Reading the interface of a minibinder against HypA

The starting design is a 63-residue minibinder that rests two helices against the hydrogenase maturation nickel metallochaperone HypA from Thermoplasmata. All structures and binding outcomes here are computed predictions, and none comes from an assay.

The target sequence: MYRIPKEEEIRGVLYKVLRRHGSFSSLSKLRHAILEELKKINEEYTVSIKRTRIIAARAGFVKVDVKKKHGKKKFEKCPVCGGKLREIKNLSLLGKEVVVGYKCELCKYKGKIYEVPVRYSFHLTK

The starting binder sequence: GPLDVFEEEGLTDDEIIDKIQKQLDKQKSKKSMIKLVEIMLKYPNLSDDIRLWLEDVLDHLRQ

Predicted structure:
């Protein structure tokens, strides 16, 4: 049998594990630590890596650092917090506007059109 | 119907999730749970919290 925790439960555990560990160098490590704590509350609790990322990114006490590589990928939503993306435009040599990047409307994510996130790290903010 | 929970006024996301969980607990098979969640995910204007919660349910059921 399964149980999926509510967002507030995950946020509480997230704060606890960040307070204890200071930071996590990957999303997989963060999720693992969160799962260990959640299972102390209910052994059947589980959470996906996507939901872990989004909750952590939207929590007011977490700084998310993103390592990027060169690559071309279109994102429908912010690759960090799942929020809406807005285009960043600049003027070309012909005076036309061209899209040079994207900025999230919800979190601090900003990326160029040829940047792809490849690693997330998570830190308790002070 | 199963979508009536989304039409009730005055419910918090947590209250909606509680009601969805009760509906899921009444299902007799994994297949019926999956079908119920898939129907719910088609509902327009789900909040992000409810959508992500339902997606986690679906991910687990499909393992």
């Amino acid at each position: 049998m399964y149980r999926i925790p509510k967002e507030e439960e995950i946020r509480g555990v997230l704060y606890k594990v960040l307070r204890r560990h200071g930071s996590f160098s990957s999303l997989s490590k963060l999720r693992h630590a969160i799962l260990e704590e959640l299972k102390k509350i209910n052994e059947e609790y589980t959470v996906s890596i996507k939901r872990t990322r989004i909750i952590a990114a939207r929590a007011g006490f977490v700084k998310v650092d993103v390592k990027k590589k060169h690559g071309k990928k279109k994102f429908e939503k912010c690759p960090v917090c799942g929020g809406k993306l807005r285009e960043i435009k600049n003027l070309s040599l012909l005076g036309k506007e061209v899209v040079v990047g994207y900025k999230c409307e919800l979190c601090k994510y900003k990326g160029k059109i040829y940047e792809v996130p490849v690693r997330y790290s998570f830190h308790l903010t002070k | 119907g199963p979508l009536d929970v989304f039409e009730e006024e005055g419910l918090t996301d947590d209250e909606i999730i509680d009601k969805i969980q009760k509906q899921l607990d009444k299902q007799k098979s994994k297949k019926s749970m999956i079908k119920l969640v898939e129907i719910m995910l088609k509902y327009p204007n789900l909040s992000d919290d409810i959508r992500l919660w339902l997606e986690d349910v679906l991910d687990h059921l499909r393992q």

Helix 4 of the binder supplies most of the contacts. Its L52, W53 and D56 gather around target R51, while V57, H60 and L61 lie against target Y2. Target I4 sits among binder W53, D56 and V57. From helix 2, binder D18 and D25 form salt bridges with target K6 and R3, respectively. Each mutation is made in the binder, on the current lead, which at first is the starting design.

W53I, in helix 4, gives a poorer predicted binder. Isoleucine still touches target I4 and R51, but cannot replace the tryptophan's hydrogen bond to the I4 backbone. Elsewhere, binder Q21 gains hydrogen bonds to the target backbone while binder D48 and D49 lose their salt bridges, so the cost may extend beyond one bond.

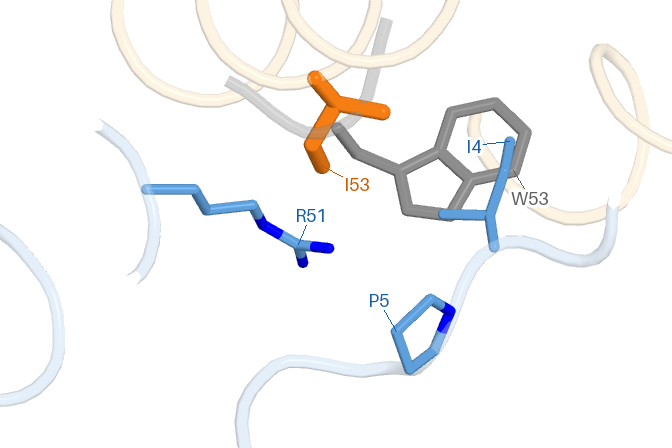
W53I beside target I4, P5 and R51, with the old side chain gray, the new one orange and target residues blue. In every panel, a dashed line is a polar contact in that particular model; a bond that most other predictions lack is treated as absent in the text.

D56Q is strongly disfavored by the calculation. The aspartate forms a salt bridge with target R51 and hydrogen bonds to both the side chain and backbone of target S48. With glutamine, the binder cannot be placed reliably. The site probably needs a short, negatively charged side chain.

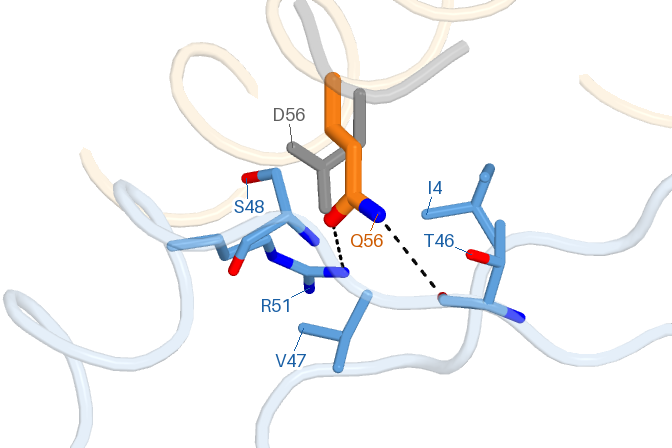
D56Q among target I4, T46, V47, S48 and R51.

D59T leaves predicted binding about the same. This helix 4 aspartate only grazes target S48, and threonine makes no lasting contact, so little seems to be at stake. The starting design remains the current lead.

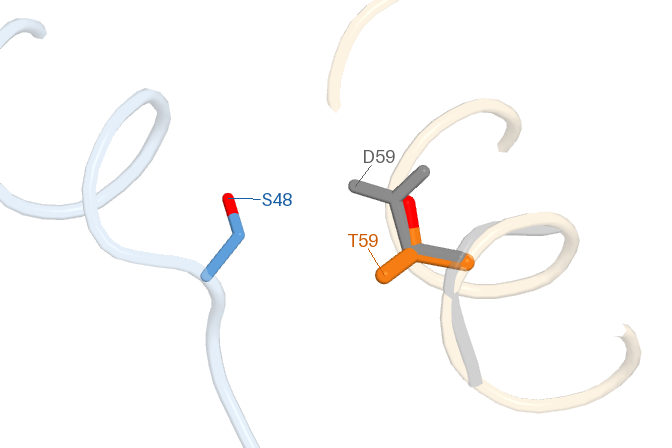
D59T near target S48.

H60F makes a better predicted binder and becomes the current lead. Both rings lie against target Y2. Phenylalanine is less polar than histidine and plausibly makes a better partner for the tyrosine ring, improving an existing contact without adding a new one.

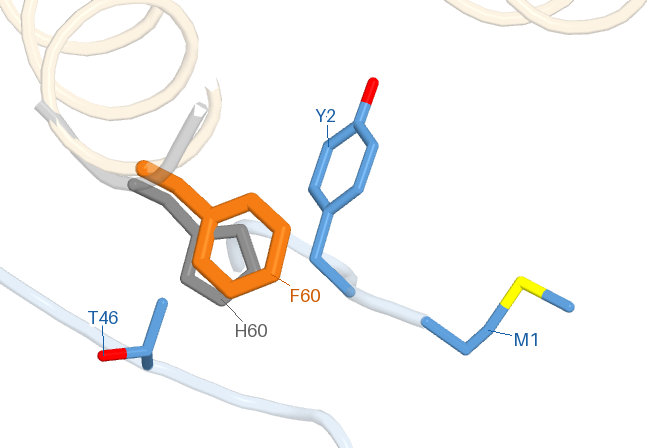
H60F with target M1, Y2 and T46.

The calculation is indifferent to Y43N, which is not kept. Neither residue at this loop position holds a contact with the target, which likely explains why so different a side chain matters so little.

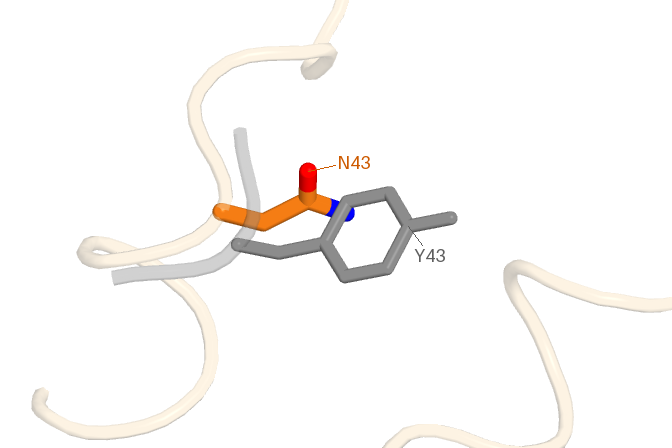
Y43N, with no target residue near enough to show.

With V57I, predicted binding is essentially unchanged, and valine stays. Isoleucine meets the same target residues, Y2 and I4, and its extra carbon apparently adds nothing useful.

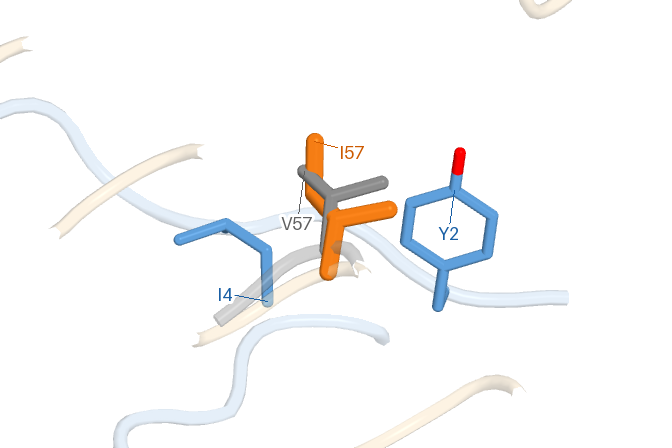
V57I beside target Y2 and I4.

L52D is a far poorer predicted binder than the current lead. Leucine nestles against target R51 and I54, whereas aspartate hardly reaches either. An acid near arginine may look attractive, but arginine also has a hydrocarbon stem, and that stem and I54 seem to call for nonpolar cover.

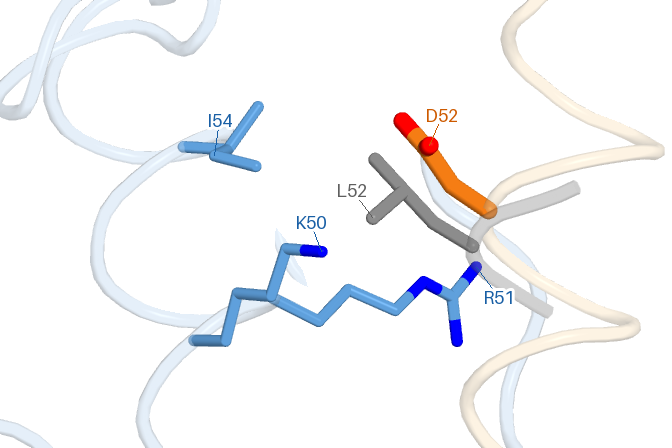
L52D facing target K50, R51 and I54.

F60Y comes out level with the current lead, so phenylalanine is retained. Tyrosine preserves the contact with target Y2, suggesting that the six-membered aromatic ring does the work and the hydroxyl contributes little.

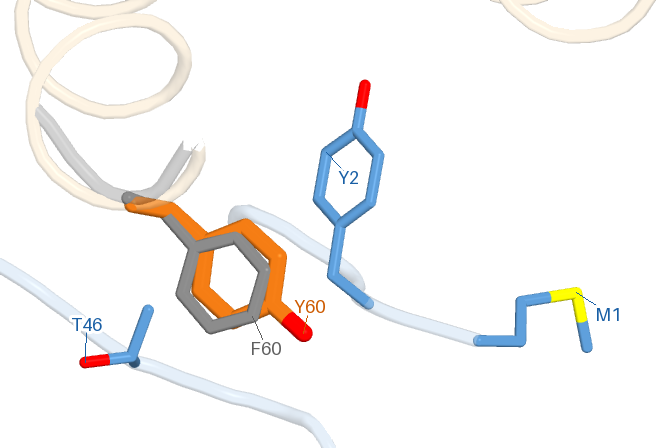
F60Y with target M1, Y2 and T46.

The calculation heavily disfavors W53Y. Tyrosine still touches target I4, but loses both the hydrogen bond to its backbone and the contact with target R51. New contacts from binder F60 to target I4 and T46 do not compensate. Both replacements at position 53 lose the backbone bond, which suggests that tryptophan's placement of a donor on a broad ring matters.

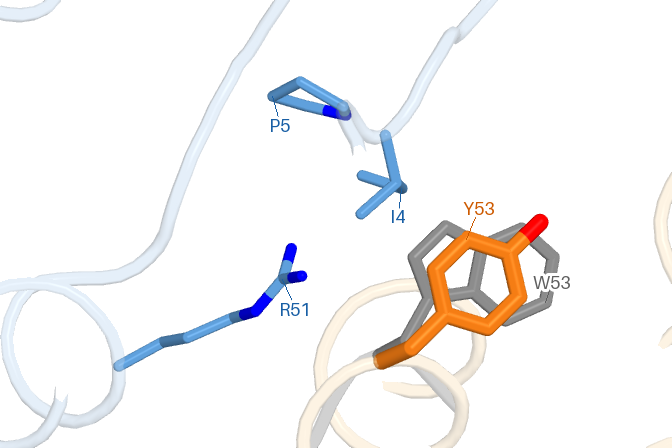
W53Y beside target I4, P5 and R51.

D14N, in helix 2, is favored by the calculation and joins H60F in the current lead. Asparagine keeps the contact with target K6 and adds a hydrogen bond to target E8. The likely benefit is that an acid near a glutamate becomes a neutral donor of nearly the same size.

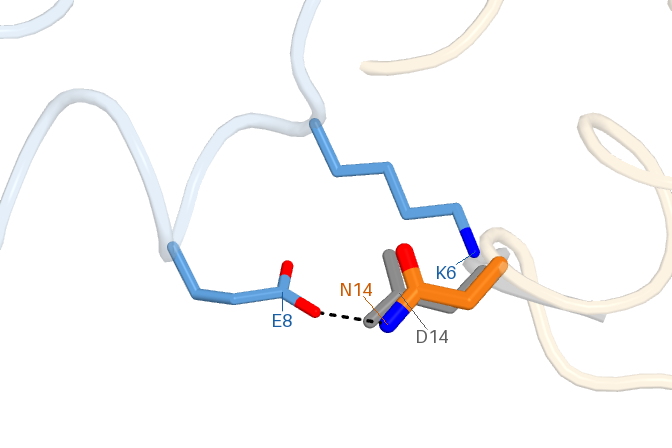
D14N next to target K6 and E8.

D56I yields a much poorer predicted binder. No dependable binding arrangement emerges, and isoleucine has no means of reproducing the aspartate's bonds to target S48 and R51. A polar and a nonpolar substitute now both point to a need for the carboxylate.

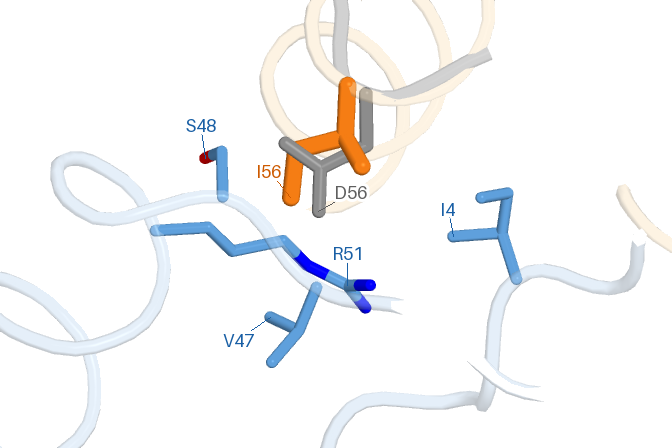
D56I laid onto the earlier design's pose, with target I4, V47, S48 and R51.

N14Q is sharply disfavored in the prediction. Glutamine still rests on target K6, but the hydrogen bond to target E8 disappears. One more methylene probably puts the amide out of position. The contacts do not fully explain the size of the loss, since aspartate also lacks this bond.

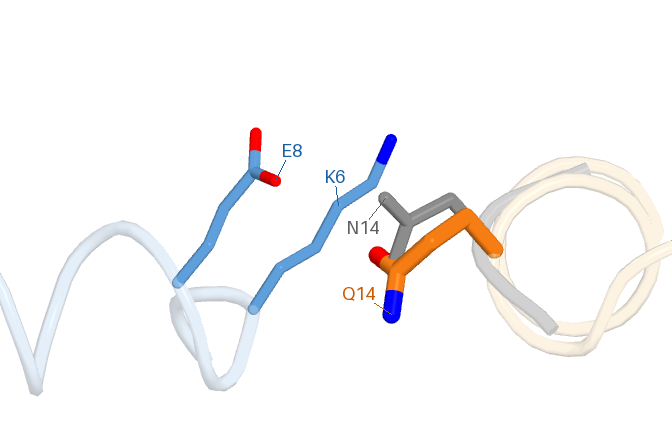
N14Q next to target K6 and E8.

V57Y is neither favored nor disfavored, and is set aside. Tyrosine keeps the contact with target I4 but gives up target Y2. Meanwhile binder F60 gains contacts with target T46 and V47, and binder R51 comes near the similarly charged target K50. These gains and losses may cancel.

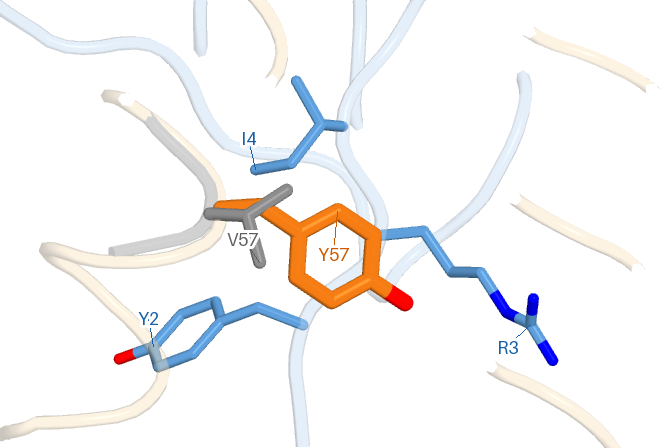
V57Y alongside target Y2, R3 and I4.

D49K, early in helix 4, produces a better predicted binder and is carried forward with H60F and D14N. The aspartate holds a negative charge close to target E7. Lysine still lies against E7 and forms a salt bridge with target E8, so the reversal appears to turn repulsion into attraction.

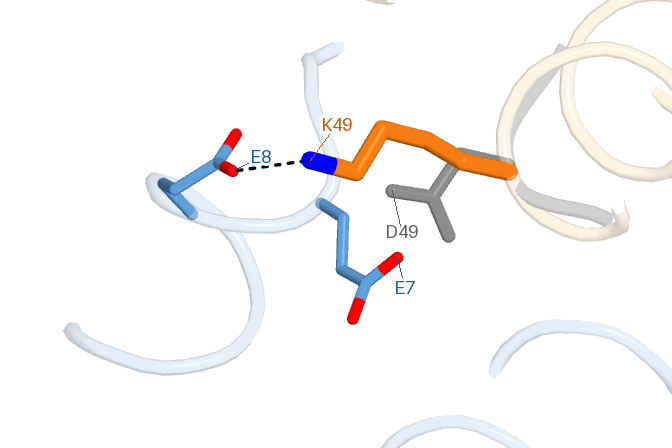
D49K facing target E7 and E8.

D48N makes no appreciable difference to predicted binding and is not adopted. The aspartate's salt bridge with target R58 gives way to a glancing contact. That bridge seems to be worth little, perhaps because water competes well for both charges.

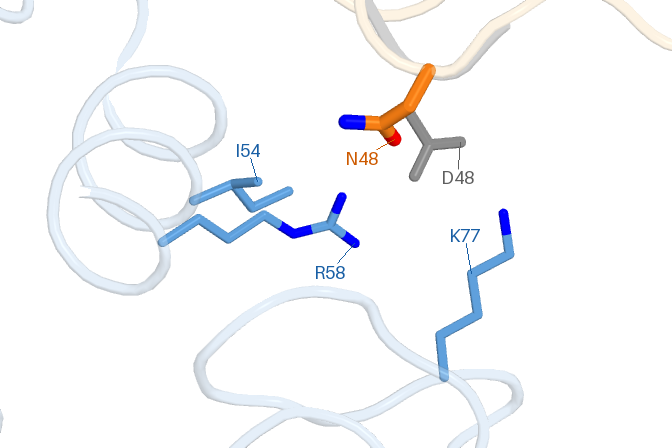
D48N near target I54, R58 and K77.

R51K is on a par with the current lead in the calculation, and arginine stays. The binder's own R51, in helix 4, sits near the positive charges of target K50 and K77, while lysine has no persistent contact. The mutation preserves the charge, which may be why little changes.

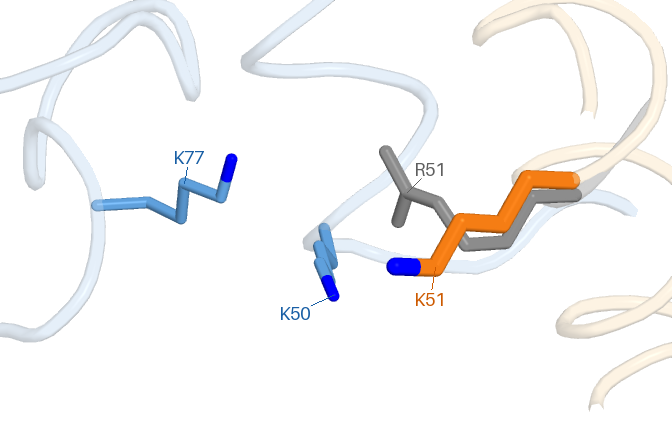
Binder R51K with target K50 and K77.

The best design overall is D14N+D49K+H60F. It is a far better predicted binder than the starting design, and its interface is modelled with confidence.

The final binder sequence: GPLDVFEEEGLTDNEIIDKIQKQLDKQKSKKSMIKLVEIMLKYPNLSDKIRLWLEDVLDFLRQ

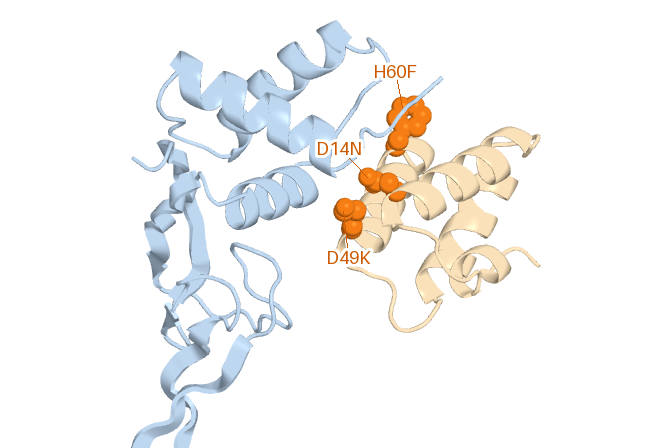
The whole final complex, with the target pale blue, the binder pale orange and the side chains of D14N+D49K+H60F as orange spheres.

Against this target, the predictions favor an interface carried by binder positions 52, 53 and 56. They favor a nonpolar leucine at 52 against target R51 and I54, tryptophan at 53 to cover target I4 and R51 while bonding to the I4 backbone, and aspartate at 56 to engage target S48 and R51. Every replacement tried at these positions weakens predicted binding.

Around that core, the predictions favor phenylalanine or tyrosine at binder position 60 against target Y2, and partners for the acidic target E7 and E8: a short neutral donor, asparagine, at 14 and a positive lysine at 49. Binder positions 43, 48, 51, 57 and 59 tolerate the changes tried without gaining from them. The calculation argues against acids at 14, 49 and 52, and against assuming that a similar residue will do, as with glutamine for asparagine at 14 or tyrosine for tryptophan at 53.